Engineer: The target is a thioredoxin-like fold domain-containing protein from Hungatella: MKKVLMMIQESCPYCRQALRMMDELKAERPEFQAVEVKIVDENREKAFADSLDYWYVPTYFVDGVKVHEGVLTVDKVRKVYERALDL

The starting design is a 79-residue minibinder: QFYQYVKKLYKKMKFILKNEGKNMPKEAAEEFERMANFMLEAGKNAVGSEEYINEKLMKKLLESKHSKYLKPYIPLILQ

Predicted starting complex, target first:
Amino acid sequence: MKKVLMMIQESCPYCRQALRMMDELKAERPEFQAVEVKIVDENREKAFADSLDYWYVPTYFVDGVKVHEGVLTVDKVRKVYERALDL
Amino acid sequence: QFYQYVKKLYKKMKFILKNEGKNMPKEAAEEFERMANFMLEAGKNAVGSEEYINEKLMKKLLESKHSKYLKPYIPLILQ
């Protein structure tokens, strides 16, 4: 199972929207609950965030590879989970 | 809107490349152009504030391995 990193900014409504989509998908697809997603606020972890190759939030990395940057849909969040599970 | 501001920054960066690209190493100019292109393309699906993207761009330019050639242009881009 691959590790997921999600870069956010707490004040970003699109980050909160993505978090709600994650919760909905875990309720719908129980196998997604096994995926560990580390959620990092770029303003709380500035040095760490500066080390990563991204510009906009929300952004997902799966095993260090950026798989999405920017505004999300449910389908795009599902694909992050599927990639973490090698589906 | 946010993306219009991103396009404004992009145009400033391209103007700097046109007029100052010869005054920096080829590798530095190529990195600066890649930054501008990436900022613009990724910005199509993004939302933010002018302050957010200004700070992000400034950090990217300062943390570049070519920063000594690129950082002098920060004031020109962000004024």

Where do they meet?

Analyst: The binder gathers around target loop residues W55 and Y56. Binder N45 and V47 reach target V71 and Y14, respectively, while lysines on binder helix 3 pair with target E42 and D50. All structures and outcomes here are model predictions, untested by experiment.

Engineer: What does A42->E/N45->E do in binder helix 2?

Analyst: It is strongly disfavored by the calculation. In the parent, A42 rests against target Y56 and N45 hydrogen-bonds to the backbone of target V71. The variant has no reliable pose. Burying acidic groups may be costly, but neither mutation can be blamed alone.

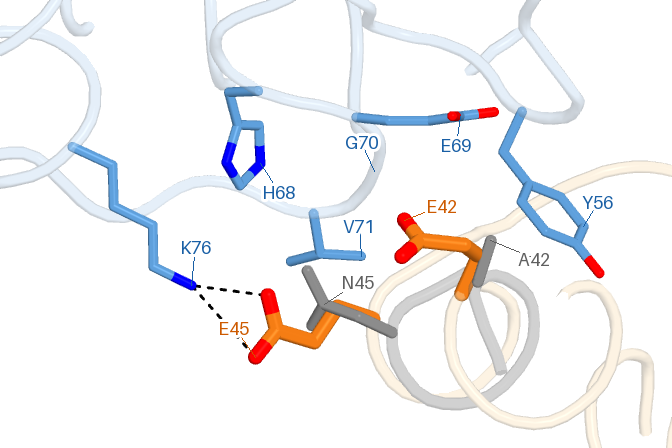
A42->E/N45->E near target Y56, E69 and V71, with old side chains gray, new ones orange and target residues blue. These views use one predicted model apiece and draw its polar contacts as dashes; a bond that most other predictions lack is treated as absent in the text.

Engineer: And N45->L by itself?

Analyst: That design is far inferior by the score, and its placement is uncertain. Leucine is close to asparagine in size but lacks the amide, so it cannot keep the side-chain hydrogen bond to target V71.

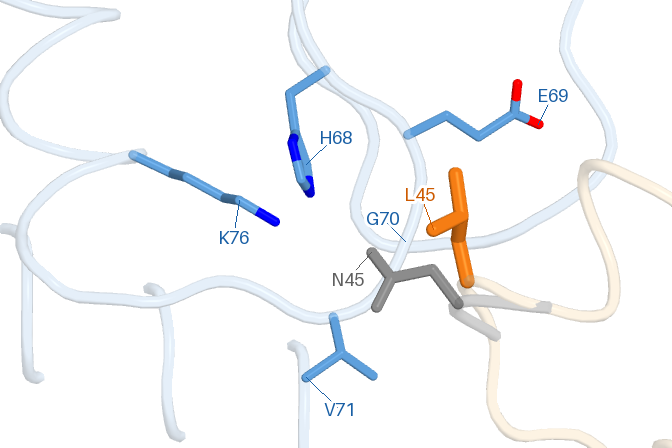
N45->L laid onto the parent's pose, near target E69 and V71.

Engineer: What about V47->I in the binder loop?

Analyst: Predicted binding is reduced. The parent's valine lies against target Y14. Isoleucine adds only a methylene, and without a dependable pose the cause remains unclear.

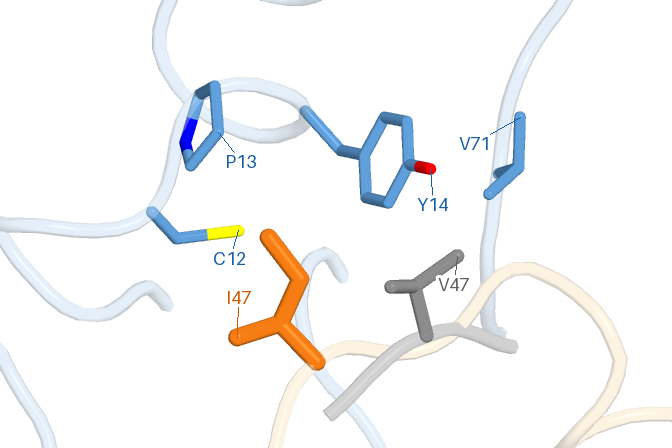
V47->I beside target Y14 and V71.

Engineer: How does K59->R in helix 3 fare?

Analyst: It is far superior by the score and becomes the parent. Both side chains form a salt bridge with target D50. Arginine's broad guanidinium group may meet the carboxylate with better geometry, though the contacts alone do not explain so large a gain.

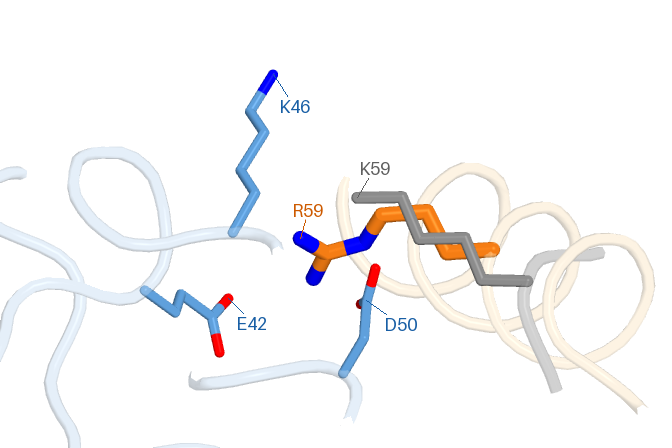
K59->R with target E42, K46 and D50.

Engineer: On that parent, what does V47->F do?

Analyst: The calculation disfavors it. Valine here touches both target Y14 and V71, whereas phenylalanine keeps only Y14. The ring may fit less neatly between them.

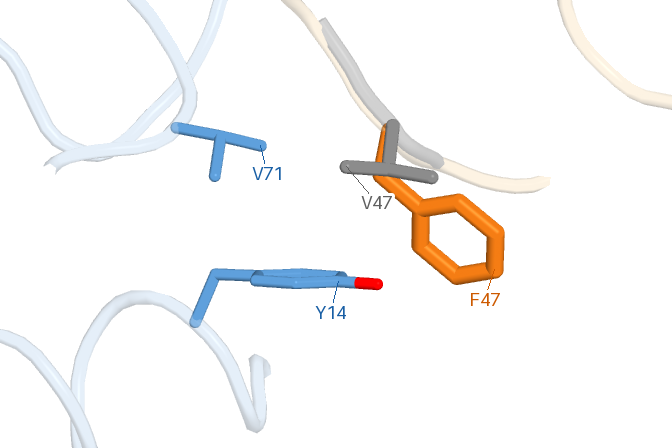
V47->F with target Y14 and V71.

Engineer: What about F2->V/E63->N, in helices 1 and 3?

Analyst: Predicted binding is sharply reduced. Valine loses phenylalanine's contact with target Y56, and binder I53 leaves target W55. N63 replaces a like-charge approach to target D50 with a hydrogen bond, and binder Y52 and K56 gain bonds to the target backbone. Lost packing may outweigh these gains, but the mutations are not separated.

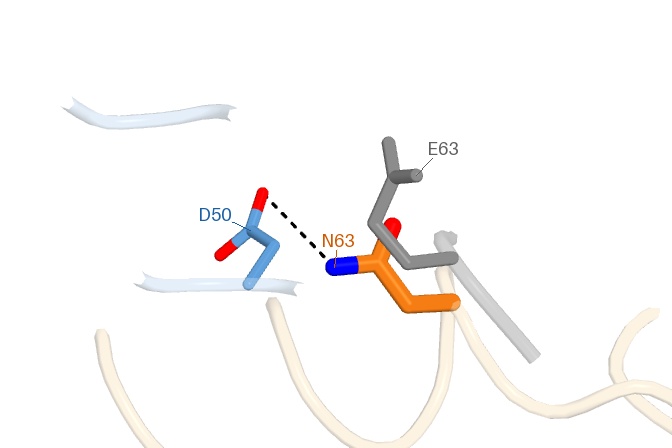
E63->N beside target D50.

Engineer: And N45->S?

Analyst: It is far inferior by the score. Serine keeps the backbone-to-backbone hydrogen bond with target V71, but loses the bonds this parent's asparagine side chain makes to the backbone of target E69 and V71. Its hydroxyl probably cannot span those positions as the longer amide does.

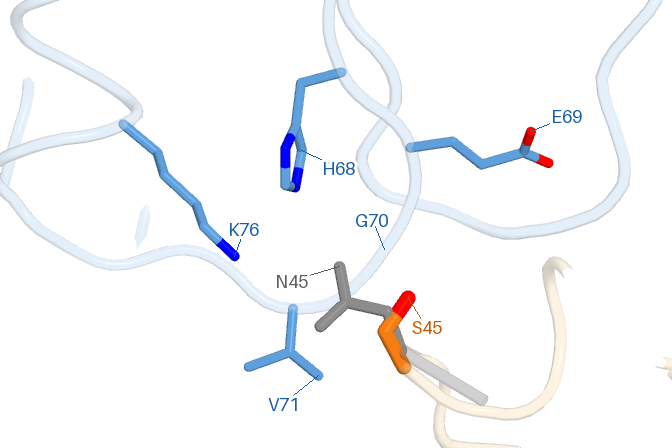
N45->S near target E69, G70 and V71.

Engineer: What happens with A42->L?

Analyst: The calculation strongly disfavors it and gives no trustworthy pose. Alanine's methyl group sits against target Y56, possibly with too little room for leucine.

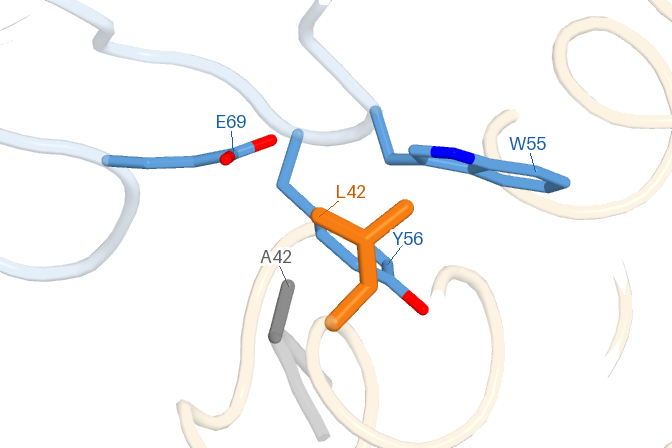
A42->L laid onto the parent's pose, near target W55 and Y56.

Engineer: How about I53->W in helix 3?

Analyst: Predicted binding is greatly reduced. Isoleucine contacts both target W55 and Y56. The variant cannot be placed with confidence, so crowding by the bulky indole is only a plausible explanation.

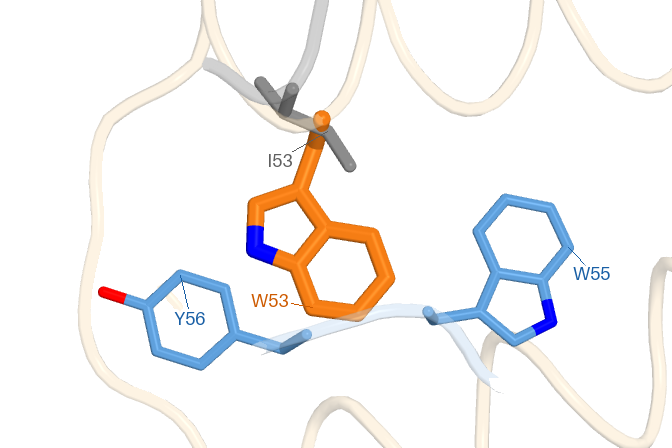
I53->W with target W55 and Y56.

Engineer: And V6->N in helix 1?

Analyst: By the score, it is far inferior. Valine only grazes target Y56, while asparagine presses against it and forms a hydrogen bond. Binder K60 also gains a bond to the backbone of target L52. However, binder M39 loses its backbone bond to Y56, and binder I53 loses contact with target W55. The polar group may disturb the surrounding hydrophobic packing.

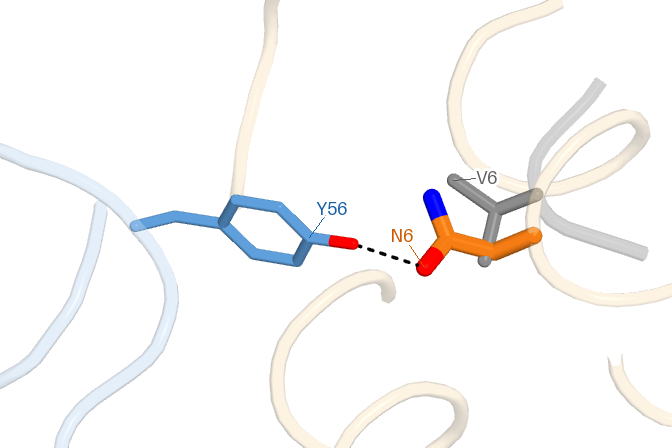
V6->N beside target Y56.

Engineer: What does G48->H do in the loop?

Analyst: Predicted binding is improved, and the mutation joins R59 in the parent. Glycine has no consistent target contact. Histidine lies against target Y56 and V57 and hydrogen-bonds to the V57 backbone, as binder Y52 now does too. It appears to fill unused space while satisfying a backbone polar group.

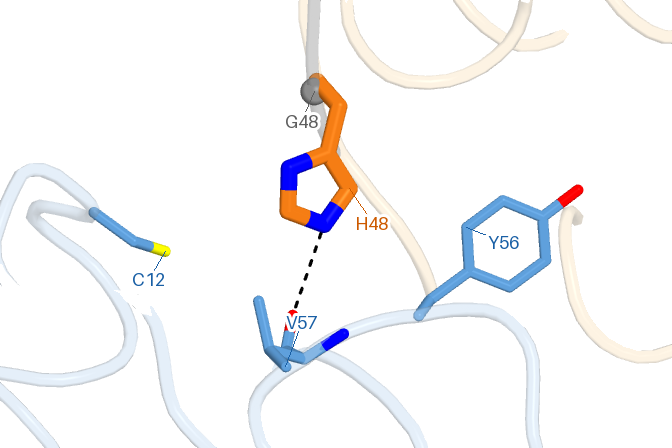
G48->H with target C12, Y56 and V57.

Engineer: What about I53->F/E63->G?

Analyst: This design is inferior by the score. Phenylalanine retains isoleucine's contacts with target W55 and Y56, and binder K56 gains a bond to the W55 backbone, but binder Y52 loses its packing against Y56. Glycine removes both the contact and the likely repulsion with target D50. The ring may displace a neighbor, or glycine may loosen helix 3; their effects cannot be separated.

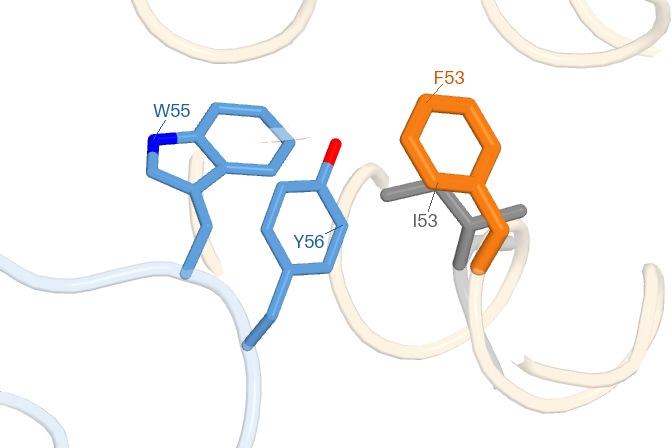
I53->F with target W55 and Y56.

Engineer: And V47->P?

Analyst: It is heavily disfavored by the calculation. Proline keeps the contact with target Y14 and adds V71, yet binder N45 loses its side-chain bonds to the backbone of target E69 and V71. Proline's constrained backbone may reshape the loop and shift that asparagine.

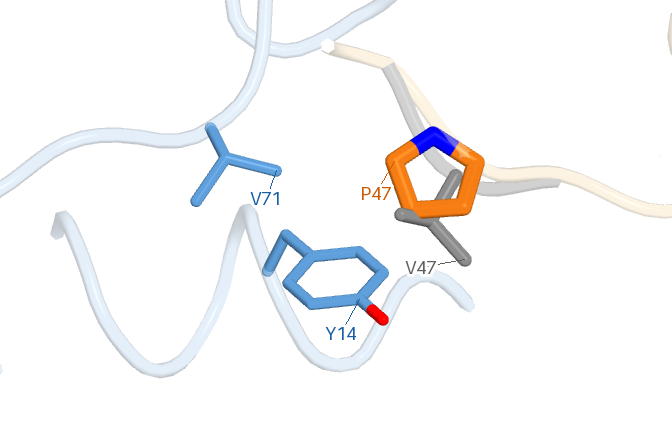
V47->P near target Y14 and V71.

Engineer: How does F38->Q/E63->K fare, across helices 2 and 3?

Analyst: It is superior by the score, and both mutations carry forward. Glutamine lies against target W55, as phenylalanine does. Lysine keeps the contact with target D50 while replacing a negative charge with a positive one, though no salt bridge appears. Relieved repulsion is plausible, but neither mutation can take sole credit.

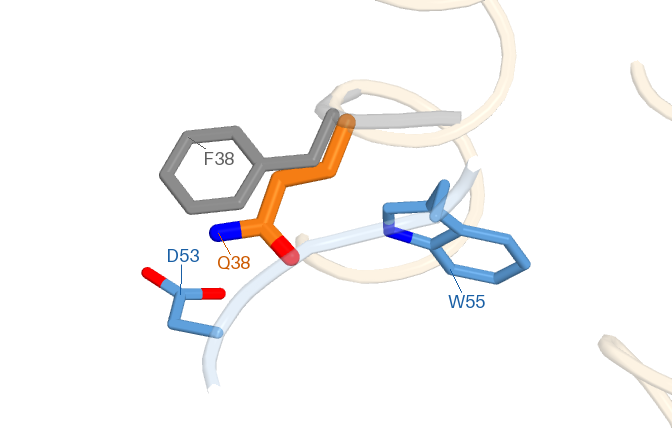
F38->Q near target D53 and W55.

Engineer: What about A46->W in the loop?

Analyst: Predicted binding is much reduced. Alanine touches target Y56, while tryptophan also reaches target Y14, V57, P58 and E69 through V71. Meanwhile, binder N45 loses its side-chain bonds to the target backbone, and binder M35 leaves target W55. The broader contact seems to come at the expense of the existing fit.

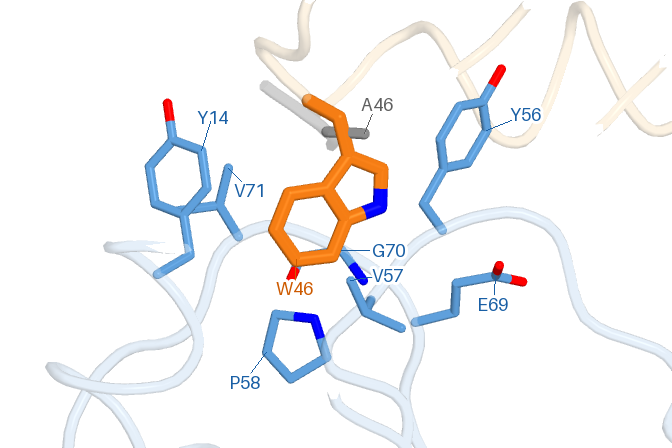
A46->W among target Y14, Y56, P58 and V71.

Engineer: And M35->Y in helix 2?

Analyst: Predicted binding is essentially unchanged, so the parent keeps methionine. Either residue packs against target W55, and a new hydrogen bond from binder Q38 to W55 brings no clear advantage.

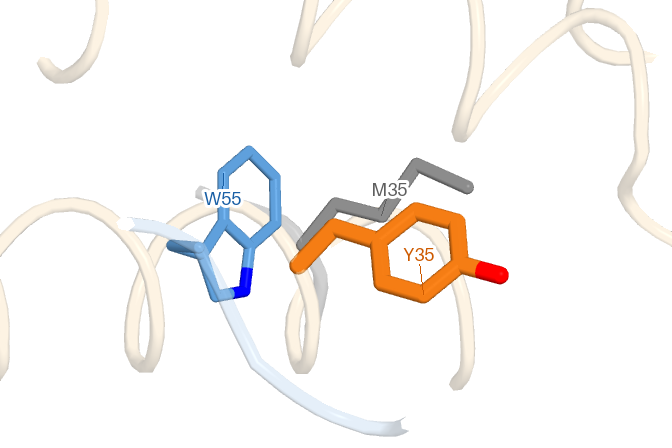
M35->Y beside target W55.

Engineer: Which design ranks highest overall?

Analyst: The one carrying F38->Q/G48->H/K59->R/E63->K, which is far superior to the start by the score and has a confidently predicted interface: QFYQYVKKLYKKMKFILKNEGKNMPKEAAEEFERMANQMLEAGKNAVHSEEYINEKLMRKLLKSKHSKYLKPYIPLILQ

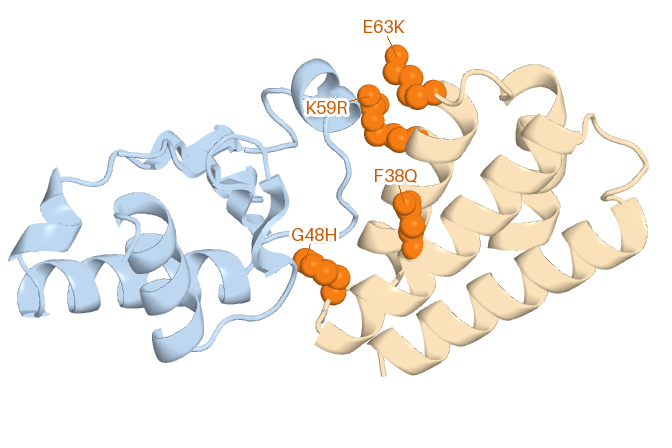
The whole complex, with the target pale blue, the binder pale orange and side chains that differ from the start as orange spheres.

Engineer: What does this target want from a binder?

Analyst: The predictions favor close, mostly hydrophobic packing around target W55 and Y56, supplied by binder F2, M35, M39, A42, A46, I53 and L57. They favor small side chains at binder positions 42 and 46, valine at 47 and isoleucine at 53, while 35 tolerates tyrosine and 38 accepts glutamine alongside K63.

They also favor hydrogen bonds to the target backbone, from the amide of binder N45 and from H48 and Y52. Positive charge on helix 3 suits target E42 and D50, most clearly arginine at binder position 59.

They argue against extra bulk at binder positions 42, 46, 47 and 53, proline at 47, asparagine at 6, and replacing N45. Added contacts tend to be favored only when the existing packing and hydrogen bonds survive.